The starting design is an 89-residue minibinder set against a gamma-glutamylcyclotransferase AIG2-like domain-containing protein from Gammaproteobacteria.

Target sequence: MNRLFAYGTLCPDRENAHILGNIGGEWQKASVNGVVHTLDWGPDQGLPALVLDENAPKVSGLVFSTDKLAEHWPMLDEFEGFQYQRVKVMVEFETGEMIESWTYQMNPHAKPMQLESERT

Starting binder: PKVYVYEETLRPVGGGKYFAADLLVPASPDARLTVEAVDLDTGKPIPADLYQLDYDPNRRELEIVAVIMDIKDKKIGRFRFTITVEEPQ

Backbone model:
């Protein structure tokens, strides 16, 4: 599957737009059901993190598409880090078409162990 | 308390912002863990943080991530992590 739903810093004209821009591909407006939180802990504190929920309202974003994505998933997974989890989601395009895409959601298995003041 | 030592060779992750070691530690999910890290290239201490991922009840192991934010422009870092585990009484 050669699609990634982006909703944060990977989007065009955002801080990390160059990551997907260096791969090259096509962007389409889309939405998923969920809530975007701001991480309040860890090395990615301050960044948006999606929590998928079929009962939640639509979150607007963009689907990035290219047949080159298969070669780049390891780099993208490393870029996103342990506070995000790559999962499959059904995205809705503006046409109403539903299609399966990857997205990086908040990693439900990650949580703070220690406060910064407990470093040694 | 029990003490576990891990030596890791790492590349920067999280957009190149930090080193992260994924470690398996014999510990319960209720244990209190602390970390000390040494940069093996310099022999000097370096600040590190711990974060938890999963617990495996069959192996009685906790999956944690030890993070070093101070990359010092390195492309490869070599570290010793010393994890101290205190189980609740």
């Amino acid at each position: 599957m050669n699609r990634l739903f982006a909703y944060g810093t990977l989007c065009p004209d955002r801080e990390n737009a160059h990551i997907l821009g260096n791969i090259g591909g096509e962007w389409q407006k889309a939405s998923v059901n969920g809530v975007v939180h701001t991480l309040d802990w860890g090395p990615d504190q301050g960044l948006p993190a999606l929590v998928l929920d079929e009962n939640a309202p639509k979150v607007s974003g963009l689907v990035f598409s290219t047949d080159k994505l298969a070669e780049h998933w390891p780099m993208l997974d490393e870029f996103e880090g342990f506070q995000y989890q790559r999962v499959k989601v059904m995205v809705e395009f503006e046409t109403g078409e539903m299609i399966e895409s990857w997205t990086y959601q908040m990693n439900p298995h990650a949580k703070p162990m220690q406060l910064e003041s407990e470093r040694t | 308390p029990k003490v576990y030592v891990y030596e890791e060779t790492l590349r920067p992750v999280g957009g190149g912002k930090y080193f992260a070691a994924d470690l398996l530690v014999p510990a319960s999910p209720d244990a209190r863990l602390t970390v000390e890290a040494v940069d093996l290239d310099t022999g000097k201490p370096i600040p590190a943080d711990l974060y938890q991922l999963d617990y495996d009840p069959n192996r009685r192991e906790l999956e944690i991530v030890a993070v070093i934010m101070d990359i010092k422009d390195k492309k490869i870092g070599r570290f010793r992590f010393t994890i101290t585990v205190e189980e609740p009484q």

A binder loop, V13 to Y18, lies against target E78, F79, P43 and D44. Binder strands 5 and 6 cover target F82, and strand 5 also runs alongside target H109 to M113. All structures and effects on binding here come from a model's predictions, and none is measured. Each design edits the best so far, the incumbent, and residues belong to the binder unless marked as the target's.

## L33T+V65G

What if L33, against target M113, and V65, against target F82, both shrink? Predicted affinity is lower, and the model cannot place the binder with confidence. Lost hydrophobic surface on strands 3 and 6 is a likely cause.

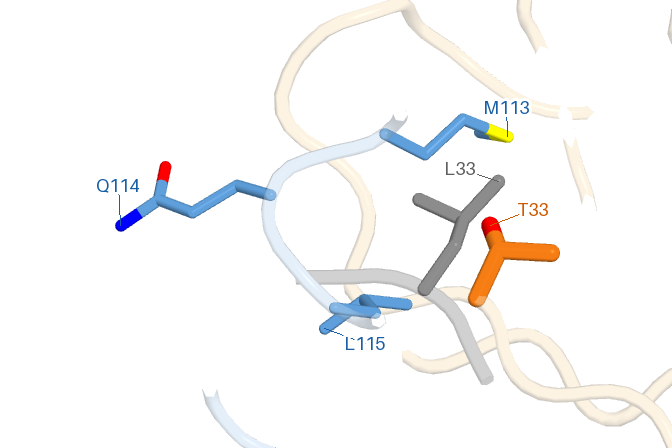
L33T near target M113, Q114 and L115, with the old side chain gray, the new one orange and target residues blue. In every panel, a dashed line is a polar contact in that particular model; a bond that most other predictions lack is treated as absent in the text.

## K17R+D49E+Y51H

K17 forms a salt bridge with target D44, Y51 nestles against target W41, G42, P43 and F82, and D49 has no steady partner. Can related side chains stand in? The design ranks lower, with an uncertain pose. Histidine may fill the tyrosine's place poorly, though its effect is not isolated.

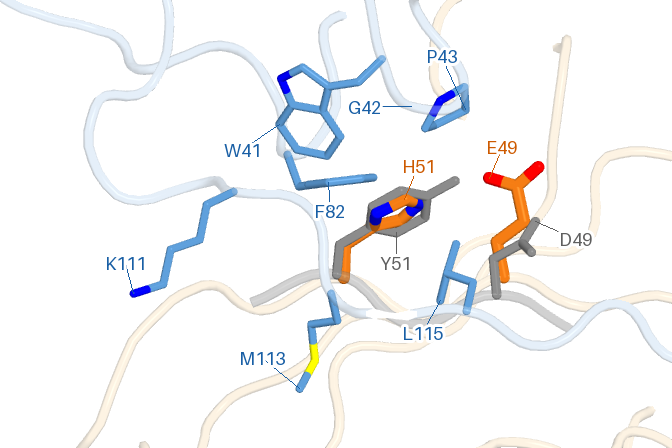
Y51H and D49E with target W41, G42, P43 and F82.

## E36Y+L50W

How do aromatic rings fare at E36, which makes no lasting contact, and L50, which touches target M113? They underperform in silico. No reliable pose emerges, so crowding by tryptophan is only a guess.

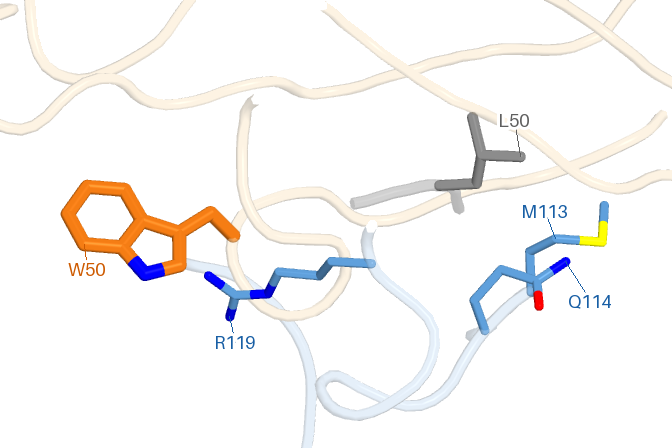
L50W overlaid on the earlier pose, near target M113, Q114 and R119.

## G14Y+Y51V

G14 hydrogen-bonds to target E78, backbone to backbone. What if it gains a ring while Y51 loses its own beside target P43 and F82? The pair is expected to reduce affinity, and the binder's placement becomes doubtful. Tyrosine may strain the loop, or valine may be too short.

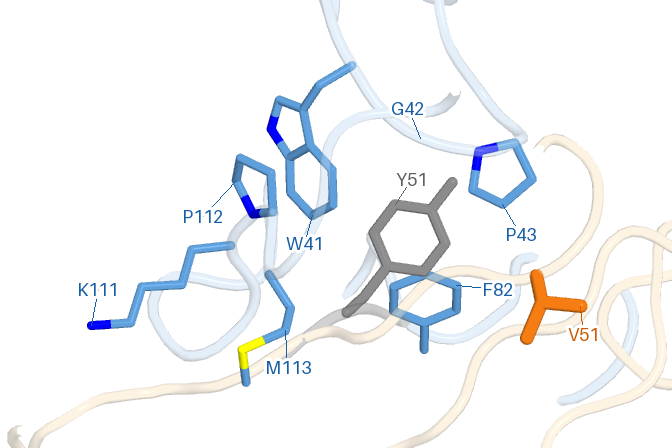
Y51V superimposed on the earlier pose, by target W41, G42, P43 and F82.

## K2R+V3T+R60K

Do K2 and V3 in strand 1 and R60 in strand 6 matter, given that none steadily touches the target? This design ranks far higher and becomes the incumbent. The new residues make no steady contact either, so the contacts do not explain the gain.

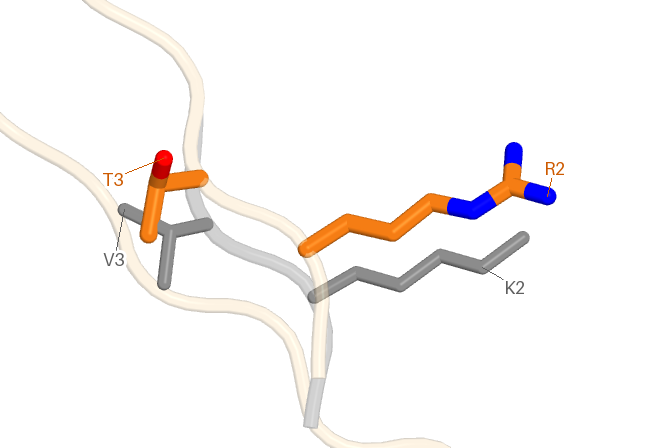
K2R and V3T, with no target residue near enough to draw.

## G16D+T34Y

Neither G16 in the loop nor T34 in strand 3 has a regular target partner. What do larger side chains do? Predicted affinity is higher, and both edits carry forward. Y34 reaches target Q114 and R119, while D16 stays unengaged. The added packing may help, but the edits were made together.

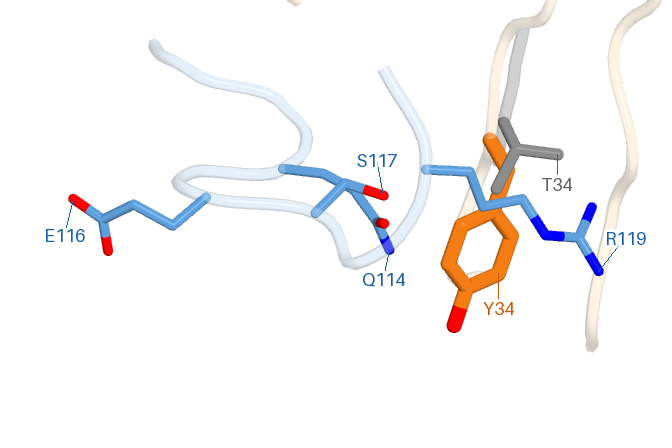
T34Y with target Q114, E116, S117 and R119.

## L53S+V65L

In the incumbent, L53 touches target F82 and A110, and V65 shares that phenylalanine. Can one shrink as the other grows? The result ranks far lower. L65 keeps its partner, but S53 only grazes target M113. Y51 loses target P43 and D54 its hydrogen bond to target H109. New bonds from Y18 to target F82's backbone and R32 to target E118 apparently cannot offset the disturbed packing.

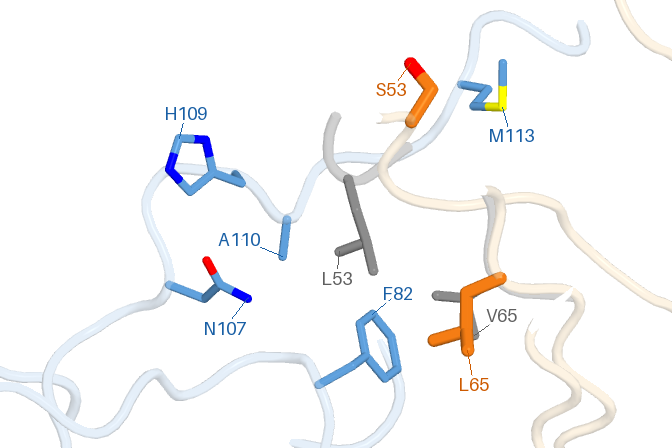
L53S and V65L by target F82, H109, A110 and M113.

## P12A+Y18L

P12 brushes target E78, and Y18 rests on target P43 and F82. What happens without their rings? Predicted affinity is much lower, with no dependable pose. The loop may need proline's stiffness, tyrosine's broad face, or both.

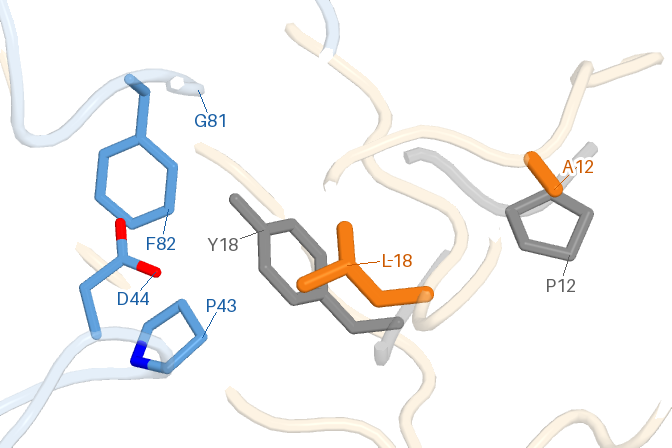
Y18L and P12A with target P43, D44, G81 and F82.

## G14K+Q52S

G14 bonds to target E78's backbone, while Q52 bonds to target K111's and lies against that residue and target M113. How do lysine and serine compare? They rank lower. S52 keeps the backbone bond, and K14 forms salt bridges with target D44 and E80. However, K17 loses target D44, Y18 loses target F82, and G15 loses its backbone bond to target F79. The new bridges seem to cost the loop its original fit.

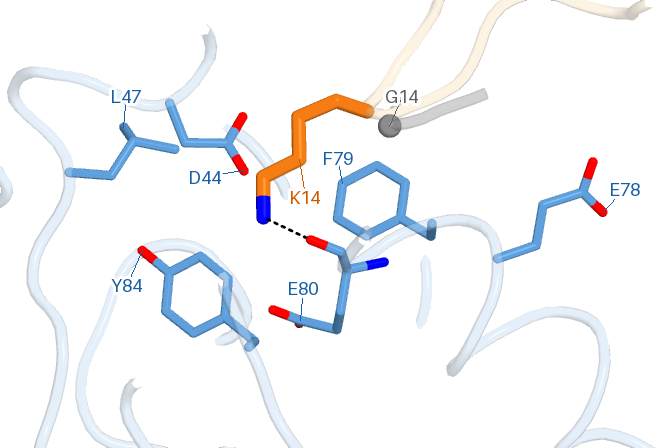
G14K among target D44, E78, F79 and E80.

## E8K+Q52P

What follows from reversing the charge of E8, off the interface, and putting proline where Q52 bonds to target K111? The design underperforms badly in silico. K8 remains unengaged, P52 touches only target M113, and L33 and D54 lose their partners. Proline has no backbone NH and suits strands poorly, which probably accounts for the missing bond.

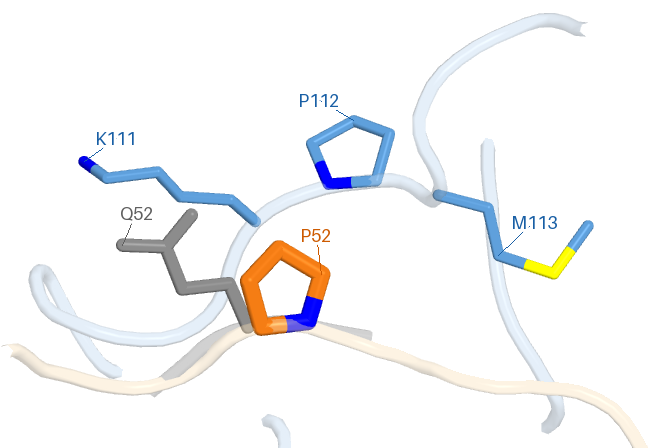
Q52P beside target K111, P112 and M113.

## G15Y+V67F

G15 bonds to the backbone of target F79, and V67 leans on target F82. What do rings do here? They are expected to reduce affinity sharply, and the pose is unresolved. Either site may lack room.

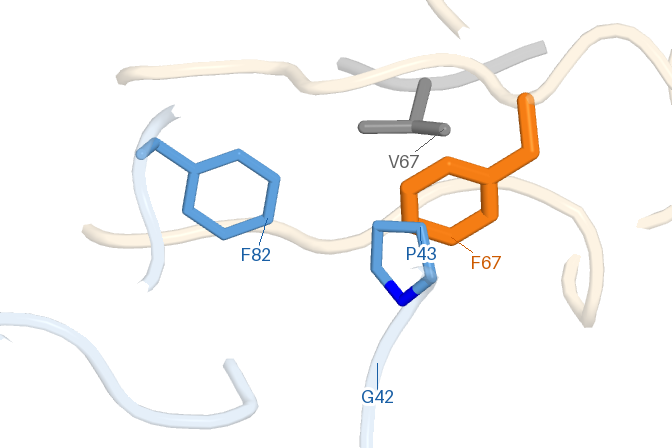
V67F laid onto the earlier pose, near target G42, P43 and F82.

## L50A+L53V

Can L50, on target M113, and L53, on target F82 and A110, be trimmed? Predicted affinity is lower. Both keep their partners, but hydrogen bonds from G15 to target F79 and D54 to target H109 disappear. Shorter side chains may seat strand 5 differently.

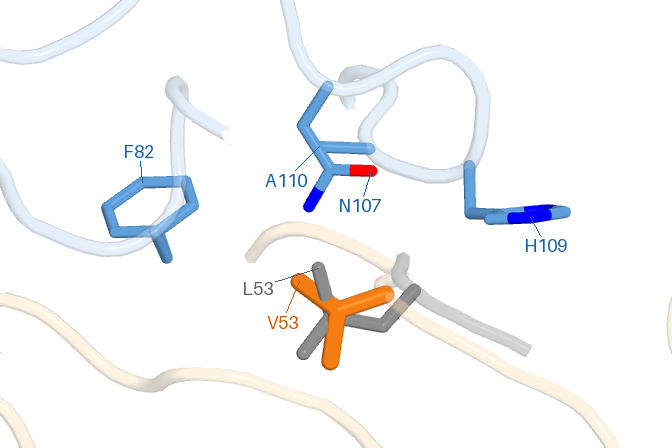
L53V with target F82, N107, H109 and A110.

## G14A+R32K+Q52V

G14 and Q52 make backbone bonds with target E78 and K111 respectively, and R32 skims target Q114. What if all three change? The design ranks much lower. Both bonds survive and K32 brushes target E116, but G15 loses target F79 and D54 loses target H109. Even a methyl at position 14 may disturb the loop, though the blame could be shared.

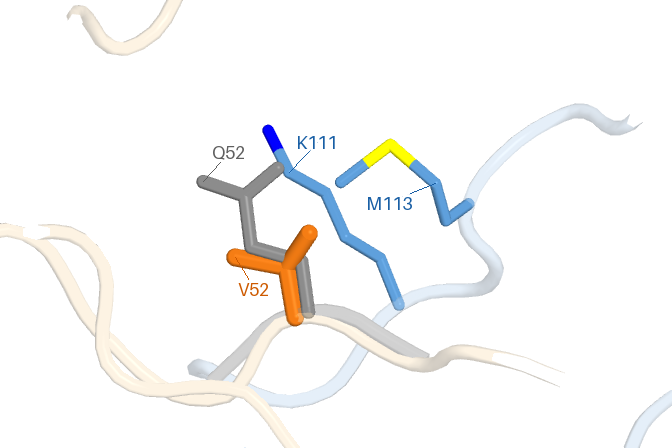
Q52V next to target K111 and M113.

## Y34T+Q52F

What if Y34, against target Q114 and R119, reverts to threonine while Q52, against target K111 and M113, turns aromatic? This outperforms the incumbent in silico and replaces it. F52 retains only the backbone bond and packing with target K111, T34 has no steady partner, and D54 leaves target H109. These losses do not explain the gain, although a ring may suit lysine's hydrocarbon stem.

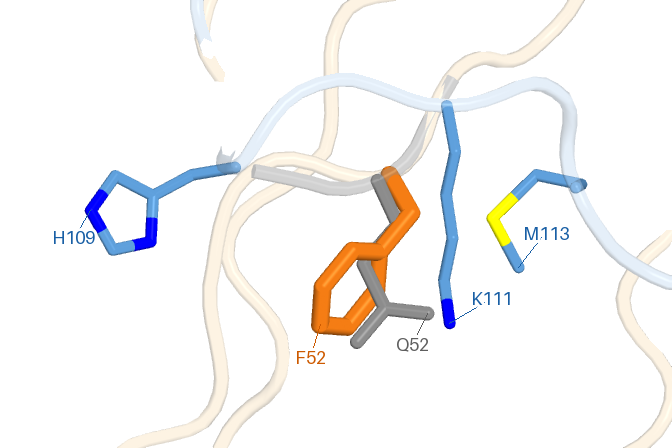
Q52F by target H109, K111 and M113.

## P29K+K60G+M69E

M69 sits in a loop against target P43, while P29 and K60 have no stable contacts. How does editing all three play out? Predicted affinity is lower. Of the three, E69 alone touches the target, at the same proline, where a charge is probably less welcome than methionine. The other edits could affect the fold.

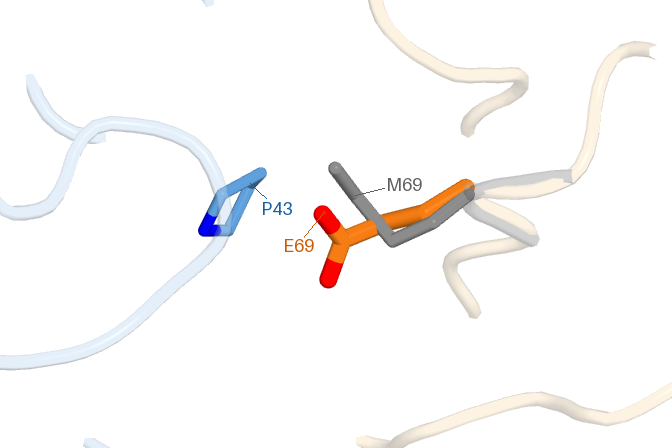
M69E beside target P43.

## G14L+F52E+L53K

G14 bonds to target E78, F52 to target K111, and L53 covers target F82 and A110. What do a leucine and two charges bring? The design ranks far lower. E52 adds a salt bridge to target K111, while K53 keeps only target F82. L14 shifts to target M75 and F79, and V13, G15 and Y18 each lose a contact. A displaced loop and a charge in a hydrophobic patch are both plausible causes.

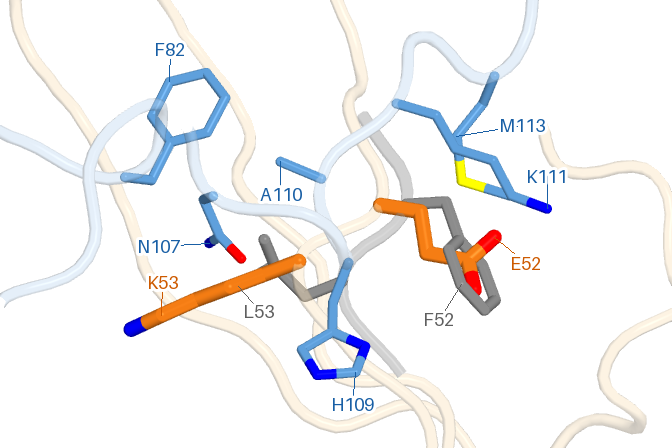
F52E and L53K with target F82, A110, K111 and M113.

## Y51V+I64F

Y51 now touches target W41, G42, P43, F82 and P112, whereas I64 just reaches target M113. Can a ring move from one position to the other? Predicted affinity is far lower, and no convincing pose appears. Removing the well-connected tyrosine is the likelier cause.

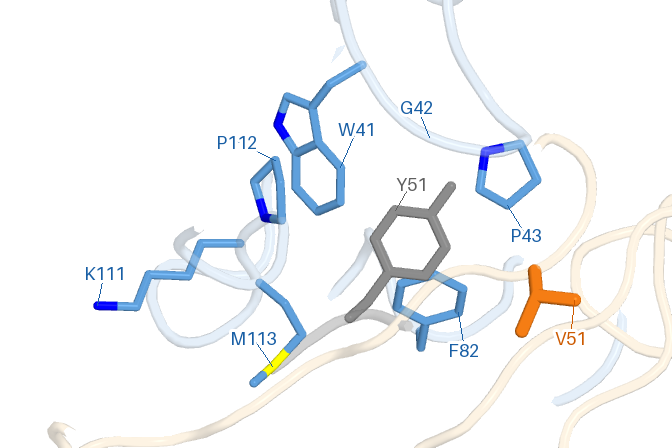
Y51V overlaid on the earlier pose, among target W41, G42, P43, F82 and P112.

## G14W+Y18V+F52V

What if G14, bonded to target E78, gains bulk while Y18, on target P43 and F82, and F52, on target K111, shed it? The design underperforms heavily in silico, and its placement is uncertain. Loop crowding and lost aromatic packing could both contribute.

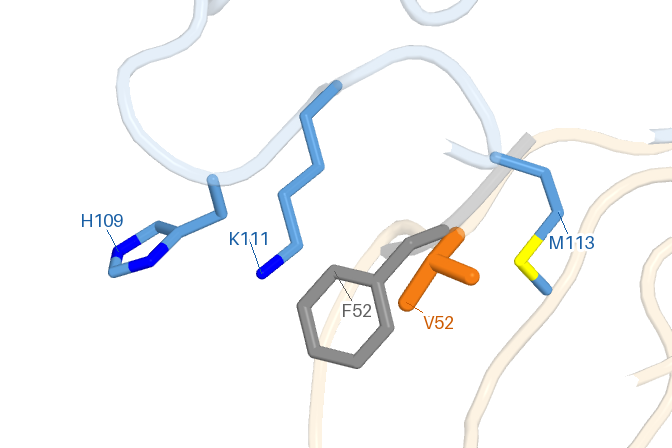
F52V near target H109, K111 and M113.

## V13I+V65E

V13 touches target E78, and V65 touches target F82. Can the first grow and the second take a charge? The pair ranks lower. Both contacts persist, but G15's bond to target F79 goes. A carboxylate is probably a poor neighbor for the phenylalanine.

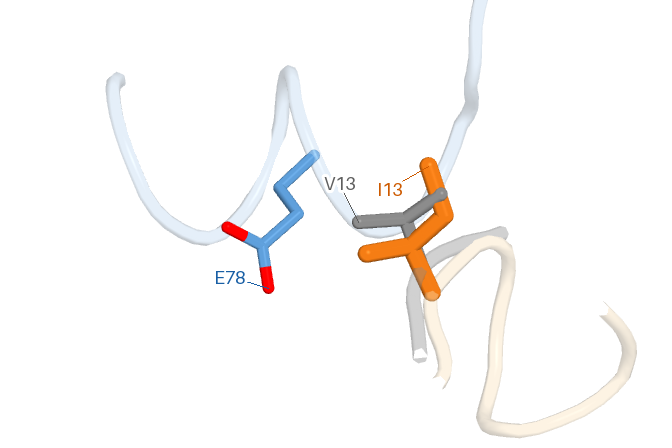
V13I beside target E78.

## What this target wants

The best design is the one produced by Y34T+Q52F. It differs from the start by K2R+V3T+G16D+Q52F+R60K, ranks far higher, and has a confidently predicted interface.

Final binder: PRTYVYEETLRPVGGDKYFAADLLVPASPDARLTVEAVDLDTGKPIPADLYFLDYDPNRKELEIVAVIMDIKDKKIGRFRFTITVEEPQ

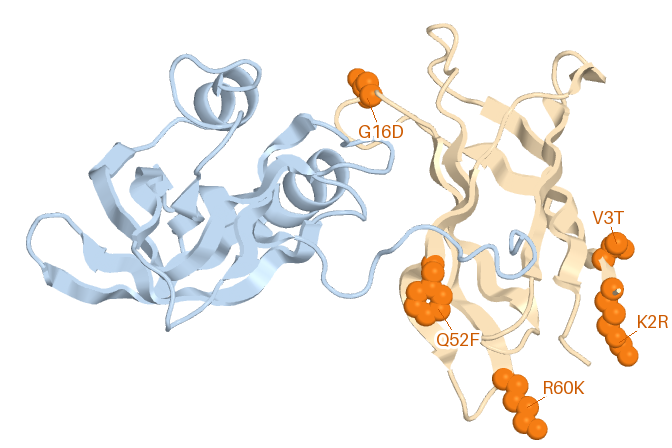
The final complex, with the target pale blue, the binder pale orange and side chains changed from the start as orange spheres.

The predictions favor a hydrophobic cradle around target F82 and P43: aromatic Y18 and Y51, with medium-sized nonpolar L53, V65, V67 and M69. Nearby, L33 and L50 cover target M113. Position 52 should preserve its backbone bond to target K111, and the best design has phenylalanine there.

They also favor a slim loop, with G14 and G15 bonding to the backbone of target E78 and F79, and positively charged K17 pairing with target D44. The edits at positions 2, 3 and 60 are worth keeping as a set, although their benefit is unexplained.

Since edits always came in groups, lessons about single positions are inferences. Still, the predictions argue against replacing G14 or G15, removing either interface tyrosine, putting proline at 52, or bringing polar side chains into the cradle. They also disfavor new salt bridges that come at the expense of existing packing and backbone bonds.